An aspartate stands out among the alanines, leucines and prolines of this largely helical site, offering a carboxylate to nearby hydrogen-bond donors. It belongs to the target, a Fic-like C-terminal domain-containing protein from Methanocalculus chunghsingensis. The binder is a nanobody, numbered sequentially rather than by an antibody scheme.

Target sequence: MGKKGEGGGETDRHRASTMQVPCKYHASTPQVVTILQAALHENRSRGELQEAAQLKNRDNFRKNYLKPLVEDGLLEPMIPDKPRSPKQRYRTTAAGRALIKAAGEEER

Starting nanobody: EVQLVESGGGLVQAGGSLRLFCAASGFLPANPLSAWLRQAPGKRREWVALITAGDFIYYADSVKDRFTISRDNAKNTVSLQMNSLKPEDTAIYFCARLYSQDQFLWGQGTQVTVSS

Folding the sequences together gives this model.
């Protein structure tokens, strides 16, 4: 009678593409607030938001800030049909404004 | 009316650990964006940790690698594990959870005091 209990071992080796998630939370709260403030009153390009956050690595910015903020409805893209458009701009949503306001960082 | 209640605060020696909990007394949307903020005496309130609806997590630079935010959607709670505590972590800690498209609910806060 064989045991089929070796399931715990197979989750690690073919998950190399996700290994950064558990121990690589280098994103920080001041950058989130800064990004949302930068697009609060004006549509902003990806580059403008990245510059405002003072983040040099484009992949880090896209994966850990831009994409999550859009997916969670804190930023909205102006051209939603073309997520990768070079003309894409972003605007802070009402939910993003509430996040800024919660920290007392609201700007009119 | 939905209320958030923080618990788990107290007095602890430097280097010690505490776990804060935040419970809701009513209905919240599934998987709400949730956060911990803190306010030290004479200082502005600051974001400590944020967990989004999509489970992305953000920390203040001063607490990264020491604090861990987590969420239990089945129990409608969010928690903050605080390890390697320092005197500068002394503050009132507040739970905040997104209630509507433009409003956060707030708890009353729980005091954390870290003695040297």
């Amino acid at each position: 009678m064989g045991k089929k209990g070796e399931g715990g071992g197979e989750t690690d080796r073919h998950r190399a593409s996700t290994m950064q998630v558990p121990c690589k939370y280098h994103a920080s709260t001041p950058q989130v607030v800064t990004i949302l403030q930068a697009a609060l009153h004006e549509n902003r390009s990806r580059g403008e938001l990245q510059e405002a956050a003072q983040l040099k690595n484009r992949d880090n910015f896209r994966k850990n800030y831009l994409k999550p903020l859009v997916e969670d409805g804190l930023l909205e893209p102006m051209i939603p049909d073309k997520p990768r458009s070079p003309k894409q701009r972003y605007r802070t949503t009402a939910a993003g404004r509430a996040l800024i306001k919660a920290a007392g960082e609201e700007e009119r | 009316e939905v209320q958030l209640v923080e618990s788990g605060g107290g007095l602890v020696q430097a280097g010690g650990s505490l776990r804060l909990f935040c419970a809701a007394s009513g209905f919240l949307p599934a998987n709400p964006l949730s956060a911990w903020l803190r306010q030290a005496p004479g200082k502005r309130r600051e974001w400590v940790a944020l967990i989004t609806a999509g489970d992305f997590i953000y920390y203040a630079d001063s607490v990264k690698d020491r604090f861990t935010i987590s969420r239990d959607n089945a129990k409608n709670t969010v928690s903050l594990q605080m390890n390697s505590l320092k005197p500068e972590d002394t503050a009132i800690y507040f739970c905040a959870r997104l209630y509507s498209q433009d409003q956060f609910l707030w708890g009353q806060g729980t005091q954390v005091t870290v003695s040297s």

Every structure and every change in binding here comes from computation, not experiment. The aspartate is target D72. Each mutant is built from and compared with the working design, the best one so far, and replacements always refer to the binder.

## Mutant 1: L33F/L50E

Binder L33 in CDR1 rests on target L74, and L50 in CDR2 on target L99. With phenylalanine and glutamate in their places, predicted affinity falls sharply. No reliable pose emerges. A charge beside a leucine may be costly, but the larger ring could also be responsible.

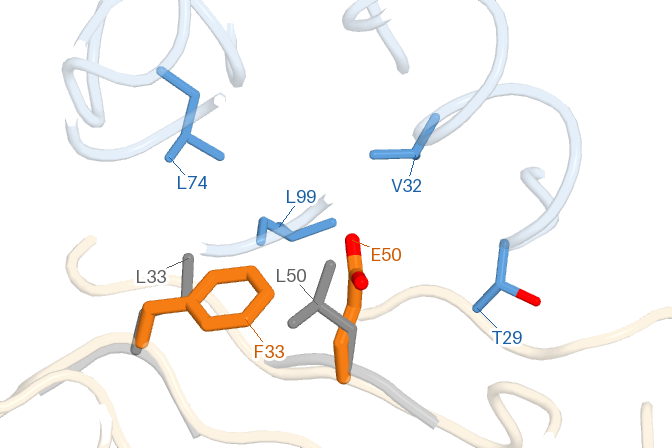
L33F/L50E overlaid on the earlier pose near target L74 and L99, with old side chains gray, new ones orange and target residues blue. Dashes in these pictures mark polar contacts in a single prediction; the discussion ignores those that don't recur across predictions.

## Mutant 2: L33F/L50T/A53I/Y58I

The same leucines change along with two more CDR2 residues. A53 grazes target D72, while Y58 lies against target A27, S28, T29, V32 and Y65 and hydrogen-bonds to the backbone of N64. The predicted effect is strongly negative. The binder has no dependable placement, and four replacements leave the cause open.

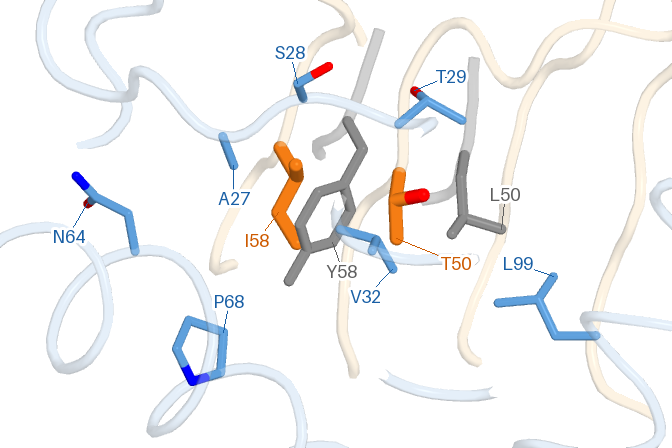
Y58I and L50T near target A27, T29, V32 and L99.

## Mutant 3: L50D/F56M/Y58L/F104Y

Besides L50 and Y58, this mutant alters F56, which covers target P68, and CDR3 residue F104, which meets target A98, L99 and A102. Computed binding goes far down, leaving the pose uncertain. Removing two rings while adding a charge and a hydroxyl plausibly spoils several nonpolar contacts.

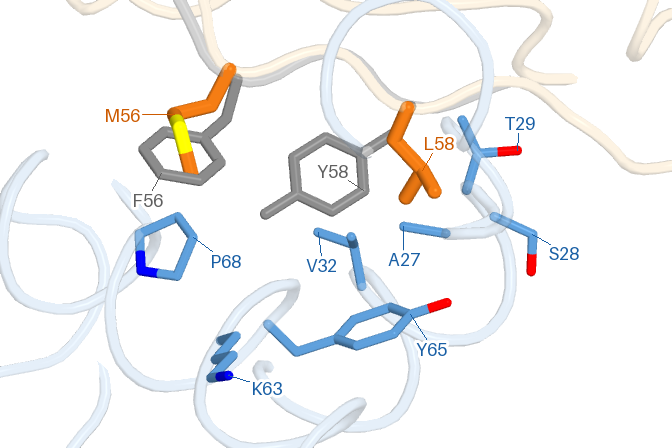
Y58L and F56M overlaid on the earlier pose near target T29, V32 and P68.

## Mutant 4: T52Q

Binder T52 in CDR2 sits against target D72 and hydrogen-bonds to it. Predicted affinity falls steeply with this single replacement, and no convincing pose remains. Glutamine can also donate hydrogen bonds, so the problem is probably reach: threonine holds its donor close to the backbone.

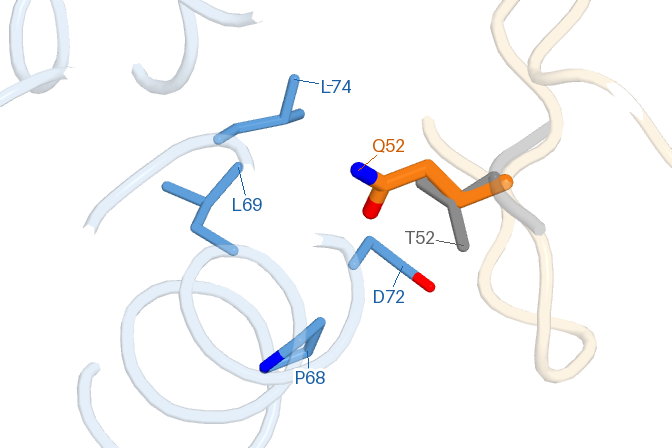
T52Q overlaid on the earlier pose near target P68, D72 and L74.

## Mutant 5: L33Y/L50W/F56N/Y58Q

The leucines facing target L74 and L99 become large aromatics, and the rings over target P68 and V32 become amides. The predicted effect is negative and large. Without a trustworthy pose, crowding at the first pair cannot be distinguished from lost packing at the second.

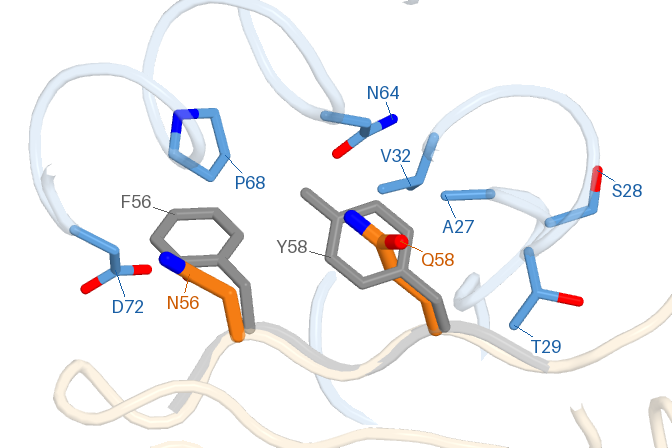
Y58Q and F56N overlaid on the earlier pose near target T29, V32 and P68.

## Mutant 6: Y58I

Here only Y58 changes, giving up the ring that spans target A27 to V32. Computed binding goes down heavily, and the model settles on no clear pose. Hydrophobicity alone seems insufficient, as a short, branched chain cannot cover the same surface. This replacement could by itself account for mutant 2.

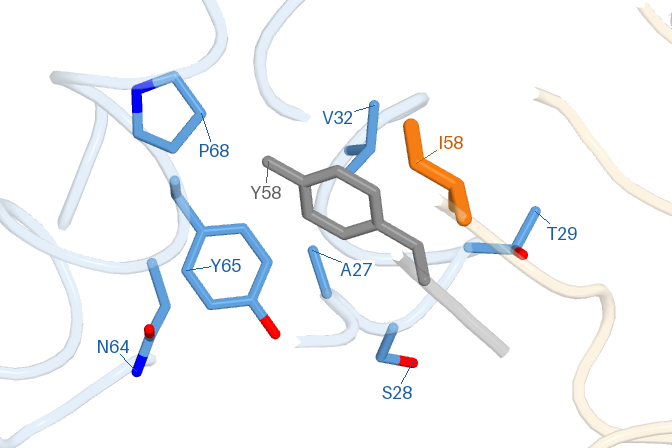
Y58I near target A27, T29, V32 and Y65.

## Mutant 7: L33R/F104W

L33 touches target L74, and F104 lies on target A98, L99 and A102. Predicted affinity falls a long way. R33 keeps the L74 contact and adds a salt bridge and a backbone hydrogen bond with target D72, while W104 loses target A102. New polar bonds need not repay disturbed packing, although either replacement could be the cause.

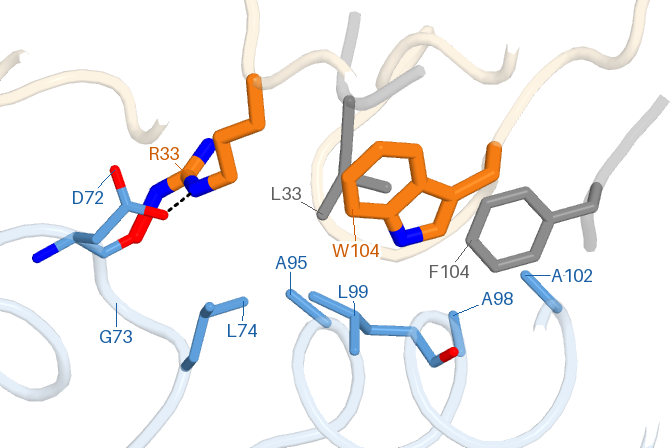
F104W and L33R near target D72, L74, L99 and A102.

## Mutant 8: G54S

Binder G54 in CDR2 hydrogen-bonds to target D72 through its backbone. With serine, predicted affinity rises, and this becomes the working design. S54 retains that bond and adds another from its side chain, which likely explains the gain: a small hydroxyl suits a nearby carboxylate. Elsewhere, binder K64 reaches target H26 and binder D102 eases off target A94.

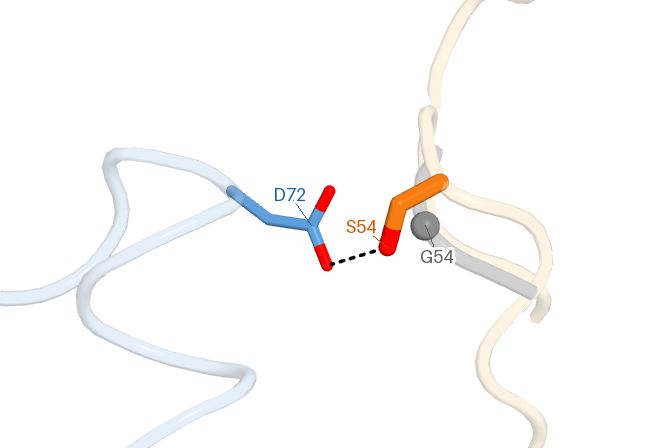
G54S beside target D72.

## Mutant 9: L33M/T52H/Y58F/D102L

These replacements affect L33 at target L74, T52 at target D72, Y58 at target V32, and CDR3 residue D102, which only brushes target A94 and A98. Computed binding goes down sharply, with no credible pose. Mutant 4 makes the loss of T52 a suspect, but nothing here isolates it.

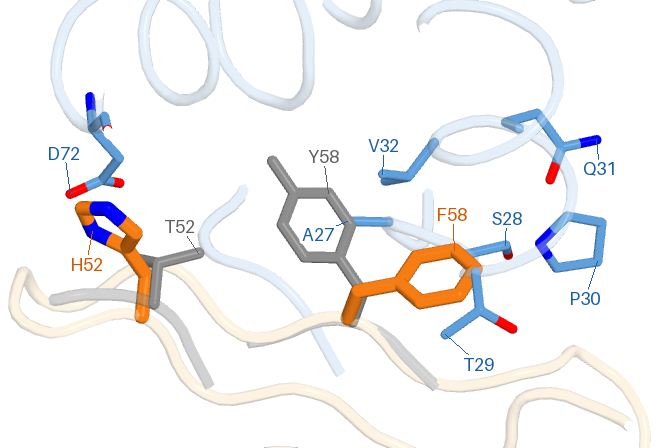
Y58F and T52H overlaid on the earlier pose near target T29, V32 and D72.

## Mutant 10: L50I/A53P/Y58F/D102W

L50 contacts target L99, and Y58 bonds to the target's N64 backbone. A53 and D102 lie lightly against target D72 and A94, respectively. The predicted effect is positive, and all four replacements join the working design.

I50 now meets target T29, P53 presses on target D72, and W102 rests on target A94. F58 covers target A27, V32 and P68, so the tyrosine hydroxyl is dispensable in this setting. Binder W47 also gains a hydrogen bond to the target's L99 backbone. Closer nonpolar packing may be the reason, though the credit cannot be divided.

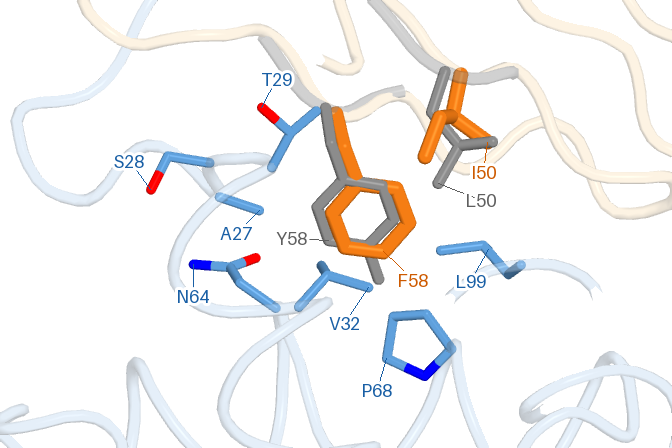
Y58F and L50I near target T29, V32, P68 and L99.

## Mutant 11: F56Y/Y99N

In the working design, F56 lies over target P68 and E71, while binder Y99 in CDR3 has no lasting target contact. Computed binding goes up, and both replacements are carried forward. Y56 preserves the packing and hydrogen-bonds to E71, and binder L98 gains contact with target A95. Since N99 also makes no lasting contact, the new hydroxyl is the likelier contributor, though it is not tested alone.

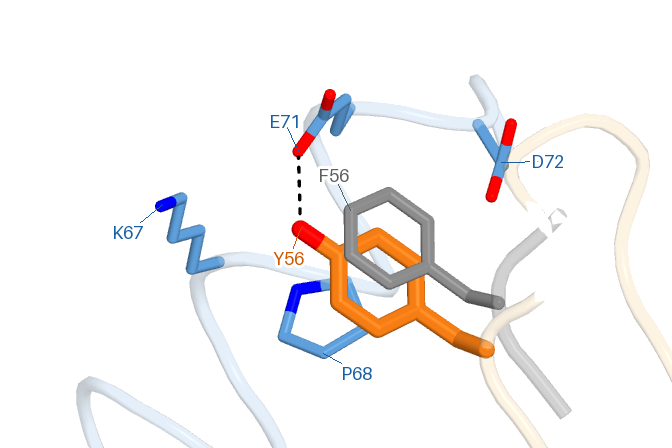
F56Y near target P68 and E71.

## Mutant 12: I50A/F104L

Both side chains shrink: I50 at target T29, and F104 at target A98, L99 and A102. Predicted affinity falls markedly. A50 loses contact, and L104 reaches only A102. Binder Y56 also lets go of target E71, and F58 of target L69, suggesting that underfilling these positions loosens the wider interface.

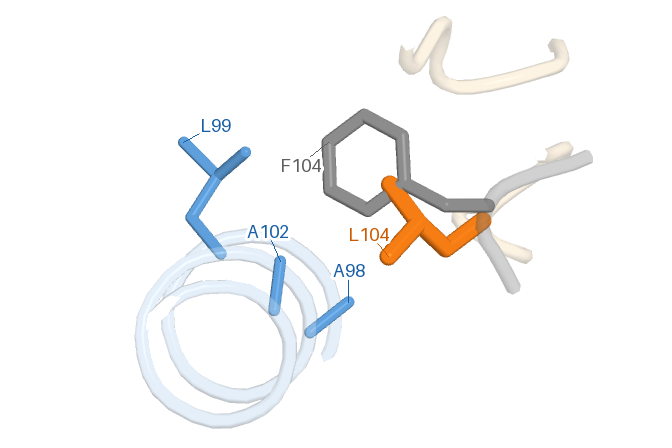
F104L near target A98, L99 and A102.

## Mutant 13: W102D

Binder W102, lying on target A94 and A95, reverts to aspartate. Predicted affinity is essentially unchanged, and the working design keeps tryptophan. D102 touches the same two alanines. The large ring apparently adds little here, which hints that the gain in mutant 10 comes from its other replacements.

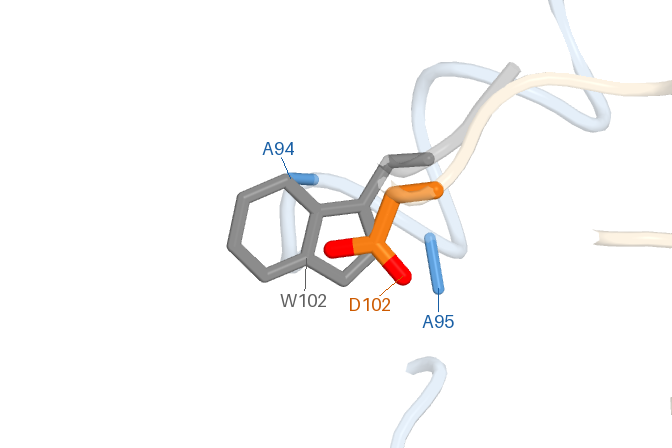
W102D beside target A94 and A95.

## Mutant 14: F104Y

A hydroxyl is added to the ring that sits on target A98, L99 and A102. The predicted effect is strongly negative. Y104 keeps all three neighbors, so the contacts do not explain the loss. One possibility is that the hydroxyl gives up water without finding a partner on this nonpolar patch.

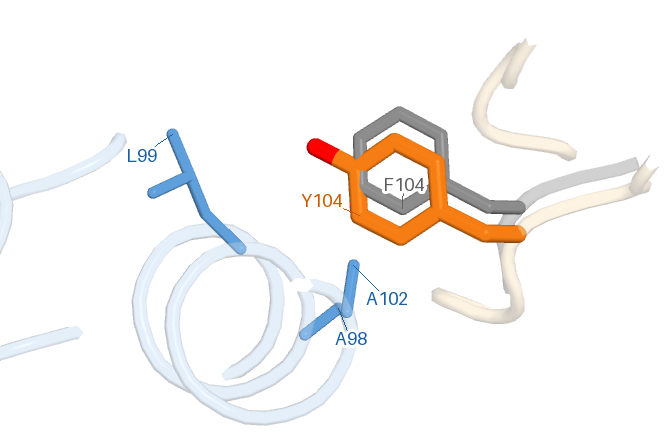
F104Y near target A98, L99 and A102.

## Mutant 15: I51L/P53Q/I57F/F58Y

Within CDR2, I51 has no regular target contact, P53 meets target D72, I57 meets target H26, and F58 covers target A27, V32, P68 and L69. Computed binding goes down.

The pose shifts: L51 still makes no contact, Q53 only skims D72, F57 moves to target K24, and Y58 loses P68. Binder L33 and L98 also part from target L74 and A95. The loss may reflect this general reseating.

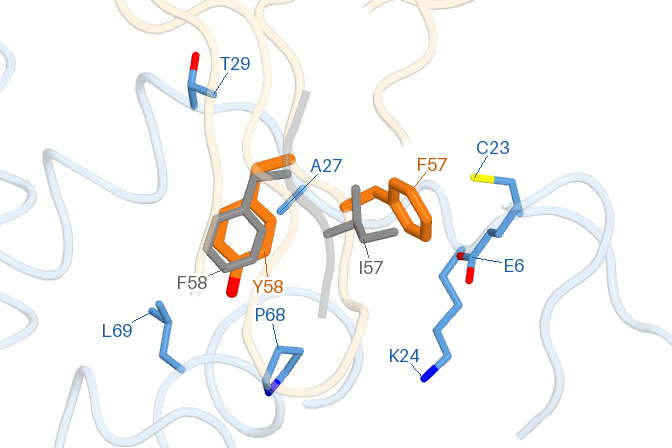
F58Y and I57F near target K24, A27, P68 and L69.

## Mutant 16: I50T/W102L

I50 rests on target T29, and W102 on target A94 and A95. Predicted affinity falls. L102 holds both alanines, but T50 loses contact and the binder shifts. Binder I57 and Y59 gain hydrogen bonds with target A27 and T29, while F58 leaves target P68 and L98 leaves target A95. Given the tolerance at position 102 in mutant 13, the smaller, more polar T50 is the likelier cause.

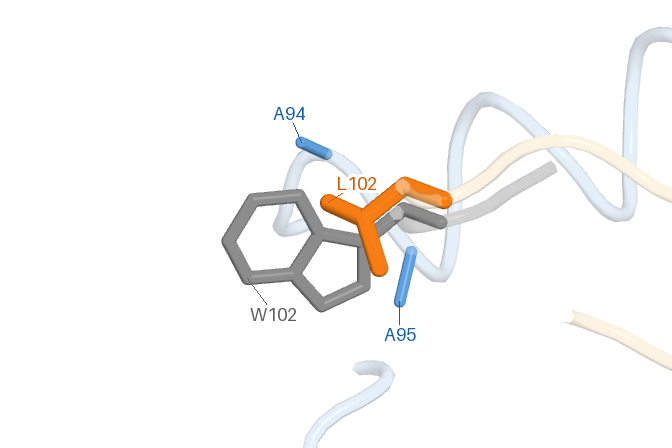
W102L beside target A94 and A95.

## What the target asks of a binder

The best design overall is mutant 11, carrying L50I/A53P/G54S/F56Y/Y58F/Y99N/D102W. Its predicted affinity is far above that of the start, and its interface is modelled with confidence.

Final nanobody: EVQLVESGGGLVQAGGSLRLFCAASGFLPANPLSAWLRQAPGKRREWVAIITPSDYIFYADSVKDRFTISRDNAKNTVSLQMNSLKPEDTAIYFCARLNSQWQFLWGQGTQVTVSS

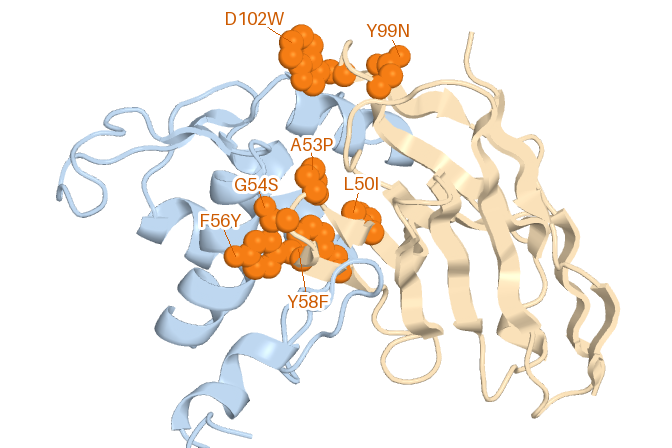
The final complex, with the target pale blue, the binder pale orange and side chains that differ from the start as orange spheres.

Around target D72, the predictions favor short hydroxyl donors, binder T52 and S54, with P53 packed alongside. They favor aromatic rings nearby: Y56 over target P68 with its hydroxyl at E71, and F58 across target A27, V32, P68 and L69. The nonpolar patch of target A98, L99 and A102 appears best served by phenylalanine at binder position 104.

Medium aliphatic side chains seem to suit binder positions 33 and 50, though neither is varied alone, and position 102 is permissive. Framework W47 and W106 pack on target A102, and the Y59 backbone pairs with target A27 and T29, but these binder residues are never varied.

The predictions argue against lengthening position 52, removing the ring at 58, shrinking 50 or adding a hydroxyl at 104. An added hydroxyl appears useful where the target offers it a partner, as D72 and E71 do.